# Side-chain substitutions at the modelled interface between a nanobody and a DUF3617 family protein from *Pseudocitrobacter faecalis*

## Sequences

Target, DUF3617 family protein (possibly one domain of it): MKRVKLAAIFAFTLAGSHSAMALDIQPGEWVRESTGKTTHVCYTEKMVAHLKKISPGNETTKEGCTNKYTKNTDTLLVNETICYKQDTKMHSVVEEKKISDTELRMNIKMDLESGGKKASFNTETVEKFVGKECSEASKGKAQK

Starting binder, a 112-residue nanobody: EVQLVESGGGLVQAGGSLRLSCVASGIFPLLIANAWYRQPPGNERDWVATIVLKLINYADSVKGRFTVSRDNAKNTLYLQMNSLEPEDTATYYCWDFLGFIWGQGTLVTVSS

A model of the two together, with the target as the first chain:
Amino acid sequence: MKRVKLAAIFAFTLAGSHSAMALDIQPGEWVRESTGKTTHVCYTEKMVAHLKKISPGNETTKEGCTNKYTKNTDTLLVNETICYKQDTKMHSVVEEKKISDTELRMNIKMDLESGGKKASFNTETVEKFVGKECSEASKGKAQK
Amino acid sequence: EVQLVESGGGLVQAGGSLRLSCVASGIFPLLIANAWYRQPPGNERDWVATIVLKLINYADSVKGRFTVSRDNAKNTLYLQMNSLEPEDTATYYCWDFLGFIWGQGTLVTVSS
């Protein structure tokens, strides 16, 4: 049985006087809009509460990639992924920014090199709050 | 929290076809950089295919038989498996490079 015993250390060493700073997202149903396409997503209270457990700077490695949150403030969450796999190098930075209680903006920048060819991807996704209760479509399924 | 949920596995005769789905949900953007892996019974997890932006790569053992695709409007990743062989028997997992997470897996059994 493998368990990570980090909870006690985190609670004692946090810089803040109570909760660690974390991106402040209103739980509920949100709609993401990018390039004329929309997707409904459910940000549950559990998902939002989990953001408070993200400590910037901690790095994890899986499947030839490293992943690290570089920022987690009440208005900004930044994640960086670097991969070397199957003759492919990928470097991505995802930023989730709180504009207001009802609007988020997600920016994705990705640089890719494979077989001597390079590609870049940079897009913005606007997320708008729909309501506190999530529809069935937003719960783990894509909208048709 | 990010979740990936695979479906579409089952029992199929050799030579048959199945289409697996992987539905994504979570705070982070998903289904931009993905892979399919499989774990045969009693063995390690093996790479099957990768789709990152426009670049798609397959393991030699599945080239020409398997096709990966995605439908961003449905937030779903697909693996079309044709000409299945008993050696394709495995639990199939989707992986999201940006979400940095595995799905729970869907079992495919190919009988001779």

Residues were numbered sequentially along each chain, not by an antibody scheme. Every structure and every outcome described here was computed, not measured, so each statement about binding is a prediction.

## The target site and the starting interface

The site lay mostly on the target's strands. Its middle was largely nonpolar, with Leu77, Met90, Val94, Ile108, Met110 and Leu112. A short helical stretch contributed Met47 and Leu51, and Phe121 added an aromatic side chain. Basic residues, among them Arg32, Lys62, Lys85 and Lys117, were spread around these.

In the starting model, binder CDR1 covered the Arg32 and helix side. Gly26, Ile27 and Phe28 made backbone hydrogen bonds to target Arg32, Ile27 also rested against Met47 and Leu51, and Phe28 lay against Leu77 and Val94. CDR2 met Met110, Leu112 and Phe121 through Val52, Leu53 and Leu55. In CDR3, Trp95 touched Lys62, Phe97 touched Cys65, Cys83 and Met90, Leu98 touched Met110, and Phe100 contacted the stretch from Thr60 to Asn67. This design was the first reference.

## The start of CDR1 and the tip of CDR3

The first candidate carried Gly26Gln + Leu98Tyr. In the reference, Gly26 made a backbone hydrogen bond to target Arg32, and Leu98 packed against target Met110. Toward the target, the candidate was predicted to be much the weaker binder, and the reference was kept. The model gave no trustworthy placement for either new residue, so new contacts could not be read. Tyrosine's larger, partly polar side chain may have suited the Met110 contact poorly, but the pair does not show which substitution mattered.

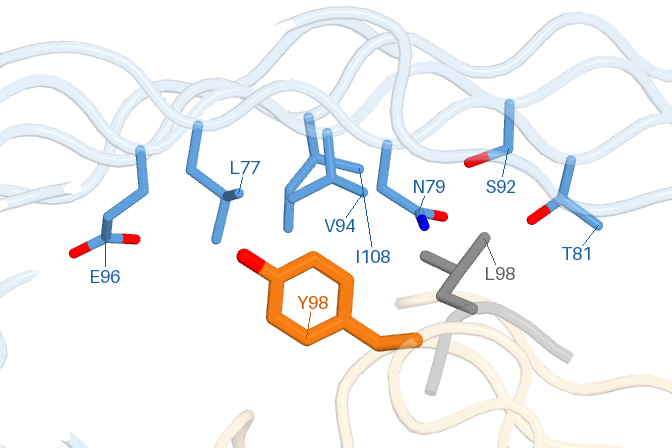
Close-up of Leu98Tyr, with the old side chain gray, the new one orange and target residues blue, including Leu77, Thr81, Val94 and Ile108. In every panel, a dashed line is a polar contact in that particular model; the text goes by what most predictions agree on, which may be fewer bonds.

The next candidate combined Leu98Phe + Phe100Trp, again on the starting design. Leu98 contacted target Met110, while Phe100 lay along Thr60, Thr61, Lys62, Cys65, Thr66 and Asn67. Of the two, the better predicted binder was the reference, by a wide margin. The pose was again too uncertain to interpret. Both substitutions added bulk, which may have been hard to fit, though their effects cannot be separated.

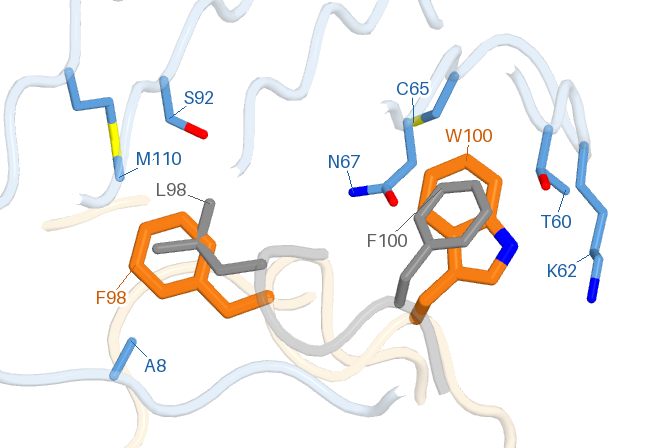
Close-up of Leu98Phe and Phe100Trp, with target residues including Lys62, Cys65, Asn67 and Met110.

Gly26Leu + Leu98Gln altered the Arg32 backbone contact and the Met110 packing contact together. With both in place, the target was predicted to be engaged far worse than by the reference, which stayed unchanged. No reliable new contacts emerged. Glutamine's polar side chain was probably a poor replacement for leucine beside methionine, but Gly26Leu could also have contributed.

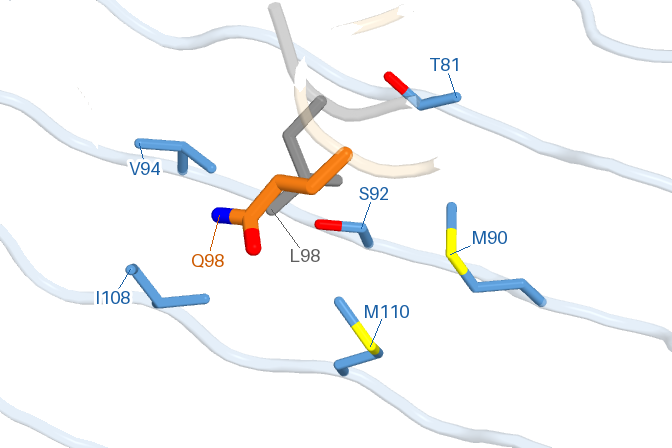
Close-up of Leu98Gln, with target residues Thr81, Met90, Ser92, Val94, Ile108 and Met110.

## The middle of CDR1 and the CDR3 aromatics

Phe28Trp was a single substitution in CDR1. Phe28 made a backbone hydrogen bond to target Arg32 and packed against Tyr69, Leu77, Asn79 and Val94. Predicted engagement of the target persisted essentially unchanged, and the reference was retained. Trp28 kept every one of those contacts. The likely reason is that tryptophan is also a large, mainly nonpolar aromatic residue.

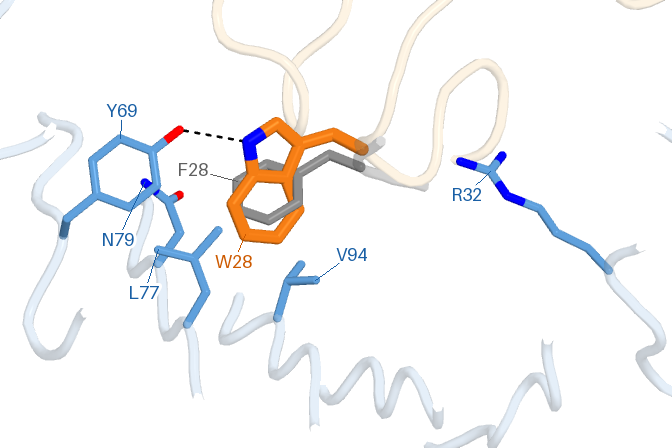
Close-up of Phe28Trp, with target residues Arg32, Tyr69, Leu77, Asn79 and Val94.

Ile32Pro + Phe100Asn changed a CDR1 residue touching target Phe121 and the CDR3 residue that lay along Thr60 to Asn67. The modelled complex suggested that the pair, versus the reference, greatly loosened binding to the target. The reference stood, and no dependable contacts replaced the old ones. Asparagine is polar and lacks an aromatic ring, so it may have served poorly in the packing role of Phe100, but Ile32Pro was not tested apart from it.

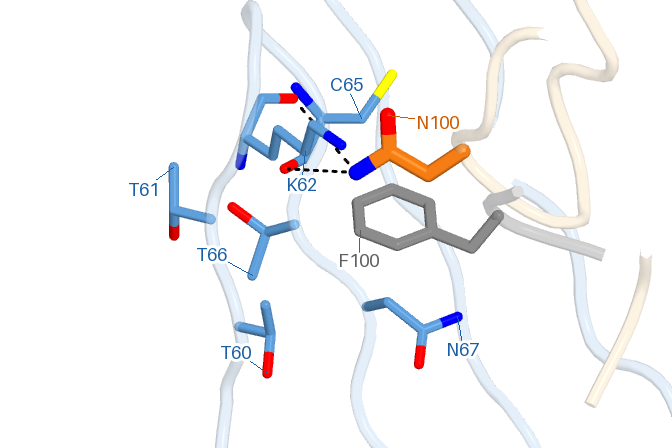
Close-up of Phe100Asn, with target residues Thr60, Thr61, Lys62, Cys65, Thr66 and Asn67.

Ala33Asp + Phe97Ile came next. Ala33 made only marginal contact with target Met90 and Met110, whereas Phe97 packed against Cys65, Cys83 and Met90. The candidate was predicted to be by far the weaker binder, so neither substitution was carried forward. Its own pose was not reliable enough to assign contacts. Aspartate may have placed a negative charge near the two methionines, although the loss of the Phe97 ring could equally have contributed.

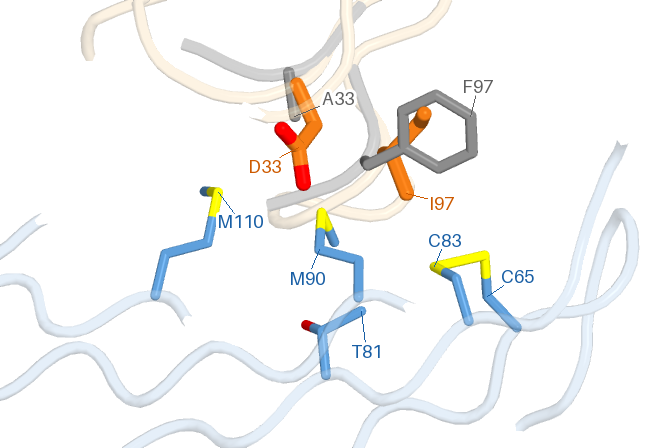
Close-up of Phe97Ile and Ala33Asp, with the candidate laid onto the earlier design's pose, near target residues Cys65, Cys83, Met90 and Met110.

## The CDR1 edge, residue 53 and residue 100

Ile27Val + Leu53Pro joined a CDR1 substitution to one in CDR2. Ile27 packed against target Ile25, Tyr43, Met47 and Leu51 and made a backbone hydrogen bond to Arg32; Leu53 packed against Met110, Leu112 and Phe121. Of the candidate and the reference, neither was predicted to be clearly the better binder, and the reference remained in use. Val27 packed only on Tyr43 but made backbone hydrogen bonds to Arg32 and Tyr43, while Pro53 kept only Phe121. Phe100 also gained a backbone hydrogen bond to Lys62. These added hydrogen bonds may have offset the lost packing.

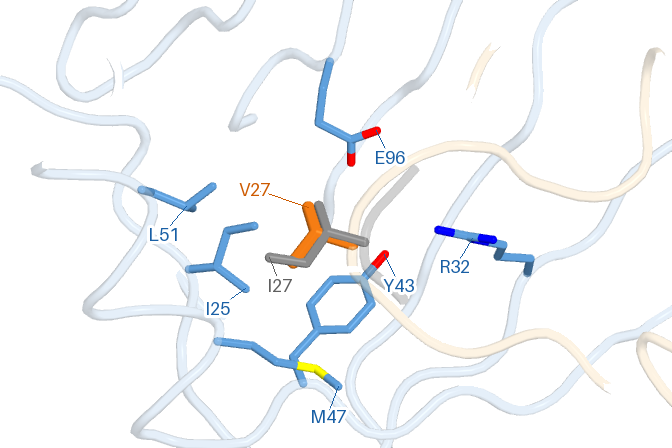
Close-up of Ile27Val, with target residues Ile25, Arg32, Tyr43, Met47, Leu51 and Glu96.

Phe28Tyr + Phe100Trp altered two aromatic residues: Phe28, over Tyr69, Leu77, Asn79 and Val94, and Phe100, along Thr60 to Asn67. With both in place, the target was predicted to be engaged far worse than by the reference, which was kept. Neither new residue could be placed with confidence. Tryptophan's extra bulk at position 100 is one possible cause, but Phe28Tyr cannot be excluded.

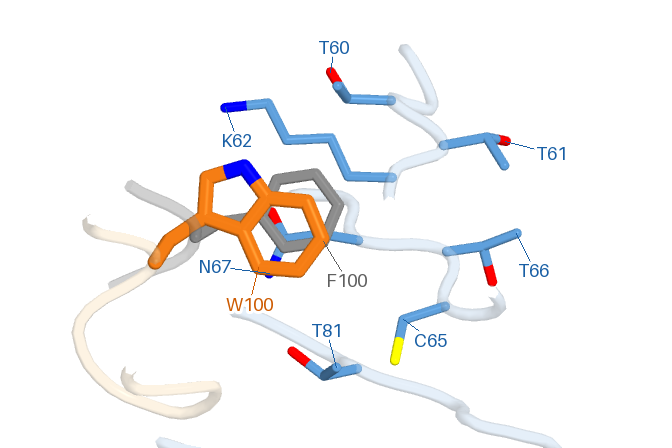
Close-up of Phe100Trp, with target residues Thr60, Thr61, Lys62, Cys65, Thr66, Asn67 and Thr81.

Pro29Tyr + Phe100Tyr affected CDR1 Pro29, which packed against target Val94, Met106 and Ile108, and again Phe100 beside the Lys62 to Asn67 stretch. Predicted engagement of the target waned sharply, and the reference did not change. The modelled pose was too unsure to supply new contacts. Tyrosine is bulkier than proline and may have crowded the nonpolar contact at position 29, but the second tyrosine leaves the cause open.

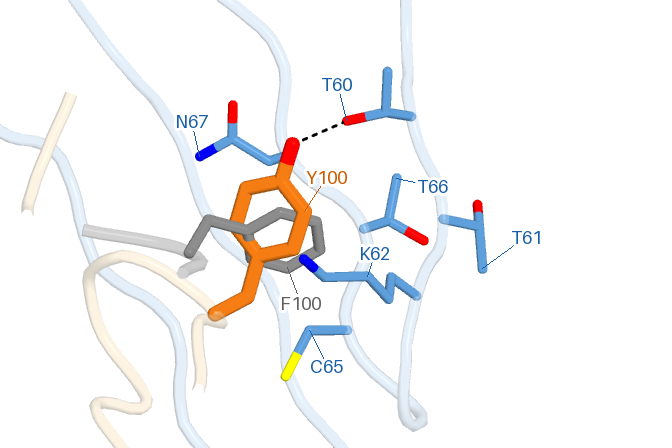
Close-up of Phe100Tyr, with target residues Thr60, Thr61, Lys62, Cys65, Thr66 and Asn67.

## The flanks of CDR3 and the residues facing them

Phe28Pro + Trp95Leu removed two aromatic side chains. Phe28 met Arg32 through its backbone and packed against Tyr69, Leu77, Asn79 and Val94; Trp95, in CDR3, packed against target Lys62. The modelled complex suggested that the pair, versus the reference, greatly loosened binding, and neither substitution was adopted. No new contacts could be read reliably. The loss of aromatic surface at both places is a plausible reason, with the shares unknown.

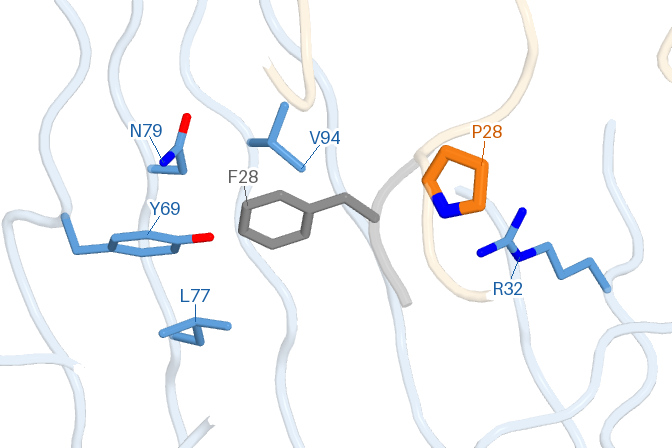
Close-up of Phe28Pro, with target residues Arg32, Tyr69, Leu77, Asn79 and Val94.

Leu55Ser + Leu98Phe changed CDR2 and CDR3 together. Leu55 packed against target Leu112, and Leu98 against Met110. The candidate was predicted to be much the weaker binder of the target, leaving the reference as it was. The placement of both new residues was uncertain. Serine is small and polar, so it may have been a weak partner for Leu112, though Leu98Phe was present as well.

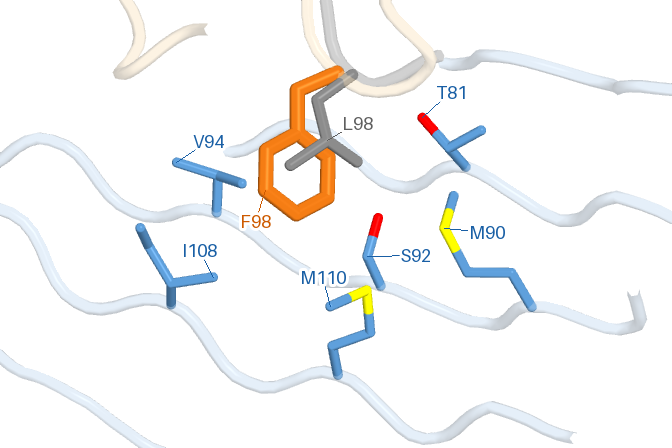
Close-up of Leu98Phe, with target residues Thr81, Met90, Ser92, Val94, Ile108 and Met110.

Ile32Val + Phe100Pro returned to the residue touching Phe121 and the one lying along Thr60 to Asn67. Of the two, the better predicted binder was the candidate, by a plain margin, and it became the new reference. Val32 now packed against Met110, and Pro100 kept only Lys62 and Cys65. Trp95 and Phe97 gained contact with Lys85, and Asn72 gained a backbone hydrogen bond to Thr39, while Gly26 lost its bond to Arg32 and Leu98 its packing on Met110. Less bulk at positions 32 and 100 may have let the neighbors settle better; the pair does not divide the credit.

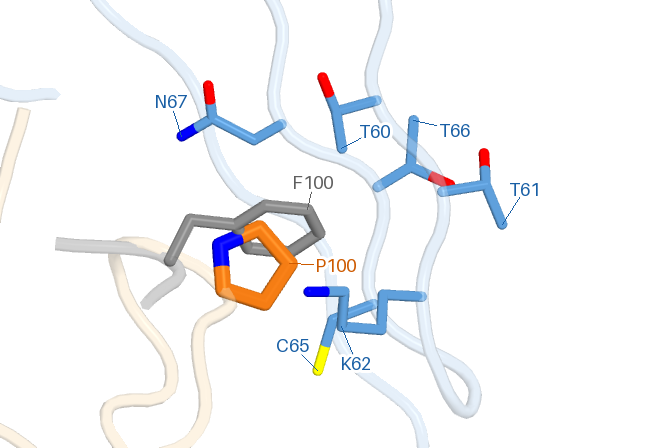
Close-up of Phe100Pro, with target residues Thr60, Thr61, Lys62, Cys65, Thr66 and Asn67.

## CDR2 and the Cys65 side

Leu53Pro + Leu55Phe was built on that new reference. Leu53 packed against target Met110, Leu112 and Phe121, and Leu55 against Leu112. With both in place, the target was predicted to be engaged better than by the reference, and both substitutions were carried forward. Pro53 kept Phe121, while Phe55 touched Leu112, Ser114, Lys117 and Ala119. Lys54 packed on Ala119 and its side chain hydrogen-bonded to the backbone of Ser120; Ala33 gained Met110, and Leu98 lost Thr81. The larger aromatic side chain at 55 probably helped to widen the contact, but Pro53 was not isolated from it.

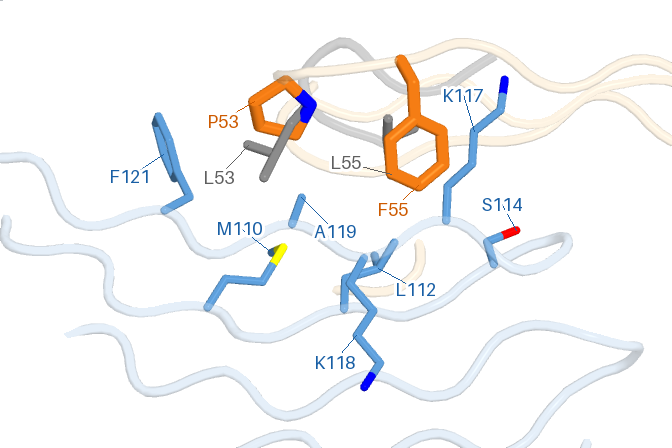
Close-up of Leu55Phe and Leu53Pro, with target residues including Leu112, Ser114, Lys117, Ala119 and Phe121.

Pro100Val changed the CDR3 residue that, in the updated reference, packed against target Cys65 and Asn67. Predicted engagement of the target intensified, and Val100 entered the reference. Valine kept both contacts and added Lys62. Phe28 gained Leu23, Ile25 and Tyr43, whereas framework Val23 lost Gly140 and Lys141, and Ile27 lost its backbone hydrogen bond to Arg32. Valine's compact nonpolar side chain apparently suited this spot, and here the substitution stood alone.

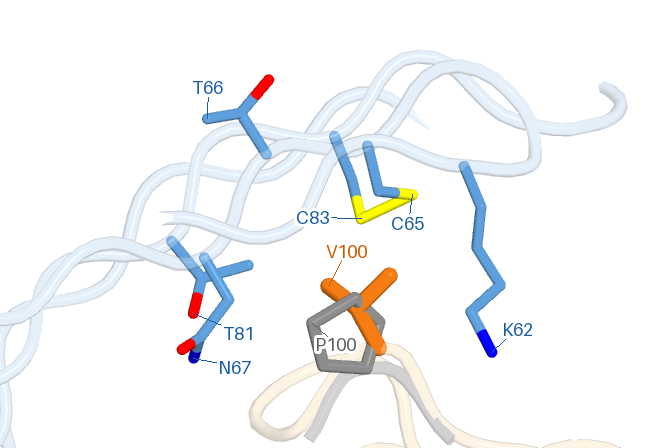
Close-up of Pro100Val, with target residues Lys62, Cys65, Thr66, Asn67, Thr81 and Cys83.

Asn57Thr + Leu98Phe followed. Asn57, in CDR2, hydrogen-bonded to target Lys117; Leu98 made backbone hydrogen bonds to Asn67 and Thr81 and packed against Met90 and Met110. The modelled complex suggested that the pair, versus the reference, loosened binding to the target, so it was not carried forward. Thr57 exchanged Lys117 for a hydrogen bond to Ser114 and packing on Gly115. Phe98 kept its earlier contacts and added Ser92, Val94 and Ile108, but Phe28 lost Leu23, Ile25 and Tyr43. Since residue 98 gained contacts, the contacts do not clearly explain the result.

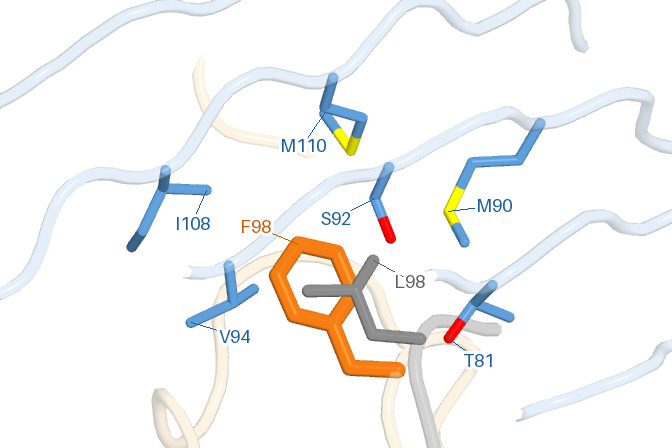
Close-up of Leu98Phe, with target residues Thr81, Met90, Ser92, Val94, Ile108 and Met110.

## Met110, the target helix and the Lys85 strand

Val32Asp was made alone at the CDR1 position packed against target Met110 and Phe121. Toward the target, the candidate was predicted to be much the weaker binder, and Val32 was retained. Asp32 made only slight contact with Ile108. Phe28 lost Leu23 and Leu77, and Leu30 lost Ile108, despite new contacts from Trp47 to Gln86 and Asp87 and from Asn72 to Lys37. A negative charge was probably ill suited to this nonpolar patch.

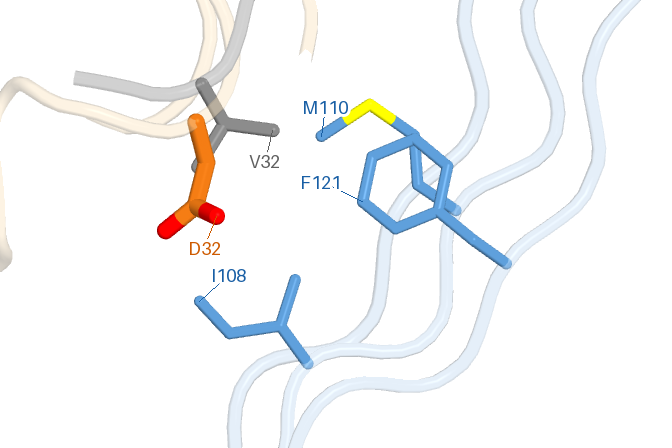
Close-up of Val32Asp, with target residues Ile108, Met110 and Phe121.

Ile27Val was then examined without a companion. In this reference, Ile27 packed against target Tyr43, Met47 and Leu51. Of the two, the better predicted binder was the reference, and isoleucine stayed. Val27 gained backbone hydrogen bonds to Arg32 and Tyr43 but packed only on Tyr43, while Phe28 lost Leu23, Ile25 and Tyr43. The smaller side chain probably gave up useful nonpolar contact with the helix. The same substitution had shown no clear cost earlier, in a different background and alongside Leu53Pro.

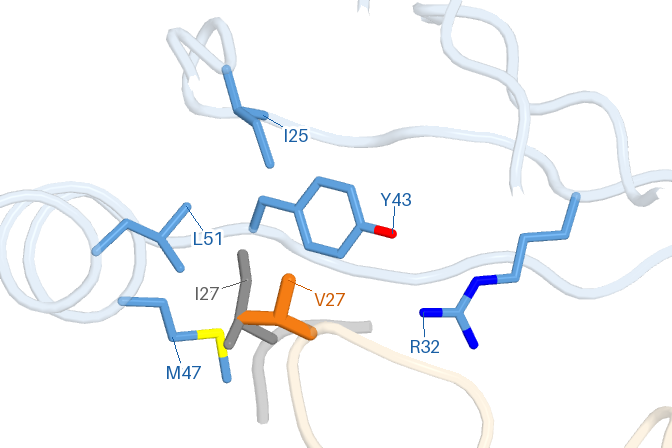
Close-up of Ile27Val, with target residues Ile25, Arg32, Tyr43, Met47 and Leu51.

Phe97Leu tested the CDR3 side chain packed against target Cys83, Lys85, Thr88 and Met90. With leucine in place, the target was predicted to be engaged worse than by the reference, and Phe97 was kept. Leu97 retained only Met90. Gly26 regained its backbone hydrogen bond to Arg32 and Ile27 gained Ile25 and Val48, but Phe28 lost Leu23, Ile25 and Tyr43. Leucine is smaller and not aromatic, which probably explains its shorter reach.

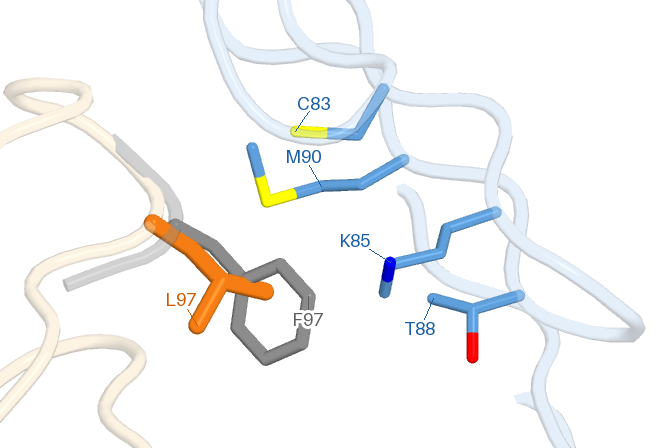
Close-up of Phe97Leu, with target residues Cys83, Lys85, Thr88 and Met90.

## The resulting design

The best design was therefore the reference carrying Ile32Val + Leu53Pro + Leu55Phe + Phe100Val relative to the start, position 100 having passed through proline. It was predicted to bind far better than the starting design, with a confidently modelled interface.

Final binder: EVQLVESGGGLVQAGGSLRLSCVASGIFPLLVANAWYRQPPGNERDWVATIVPKFINYADSVKGRFTVSRDNAKNTLYLQMNSLEPEDTATYYCWDFLGVIWGQGTLVTVSS

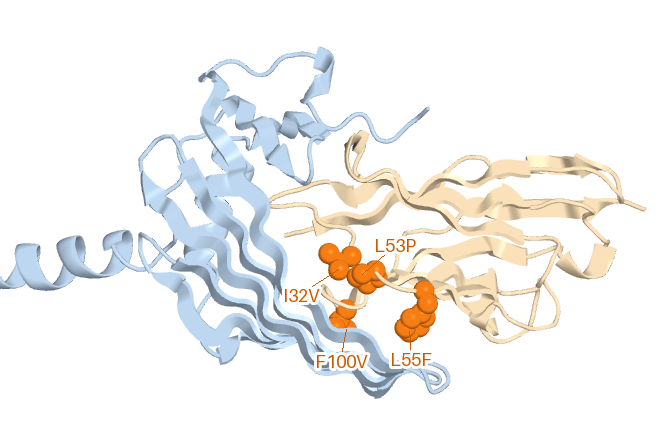
The whole final complex, with the target pale blue, the binder pale orange and the side chains that differ from the start shown as orange spheres.

## What this target wants from a binder

The predictions favored a broad nonpolar contact, closed by snug side chains at its center and larger ones at selected points. At position 100, beside target Lys62, Cys65 and Asn67, they favored a compact nonpolar residue. Valine improved on proline in isolation, whereas candidates with tryptophan, tyrosine or asparagine there all fared far worse, always with a second substitution present.

Position 32 favored a small nonpolar side chain against Met110 and Phe121. Aspartate alone was strongly disfavored, so acidic groups are best avoided here. Position 97 favored phenylalanine, whose ring spanned Cys83 to Met90, since leucine alone was worse. Position 27 favored isoleucine against Met47 and Leu51 in the later background, although valine had been tolerated earlier in a pair.

In CDR2, phenylalanine at 55, reaching Leu112, Ser114 and Lys117, was favored together with proline at 53; how much each contributed remains open. At position 28, a large aromatic residue seems suitable, as tryptophan matched phenylalanine.

Leucine at 98 is the cautious choice. Candidates with tyrosine, glutamine or phenylalanine there were all worse, but never with that substitution alone. Gly26, Pro29, Ala33, Asn57 and Trp95 likewise changed only in losing pairs, so keeping them is prudent rather than proven.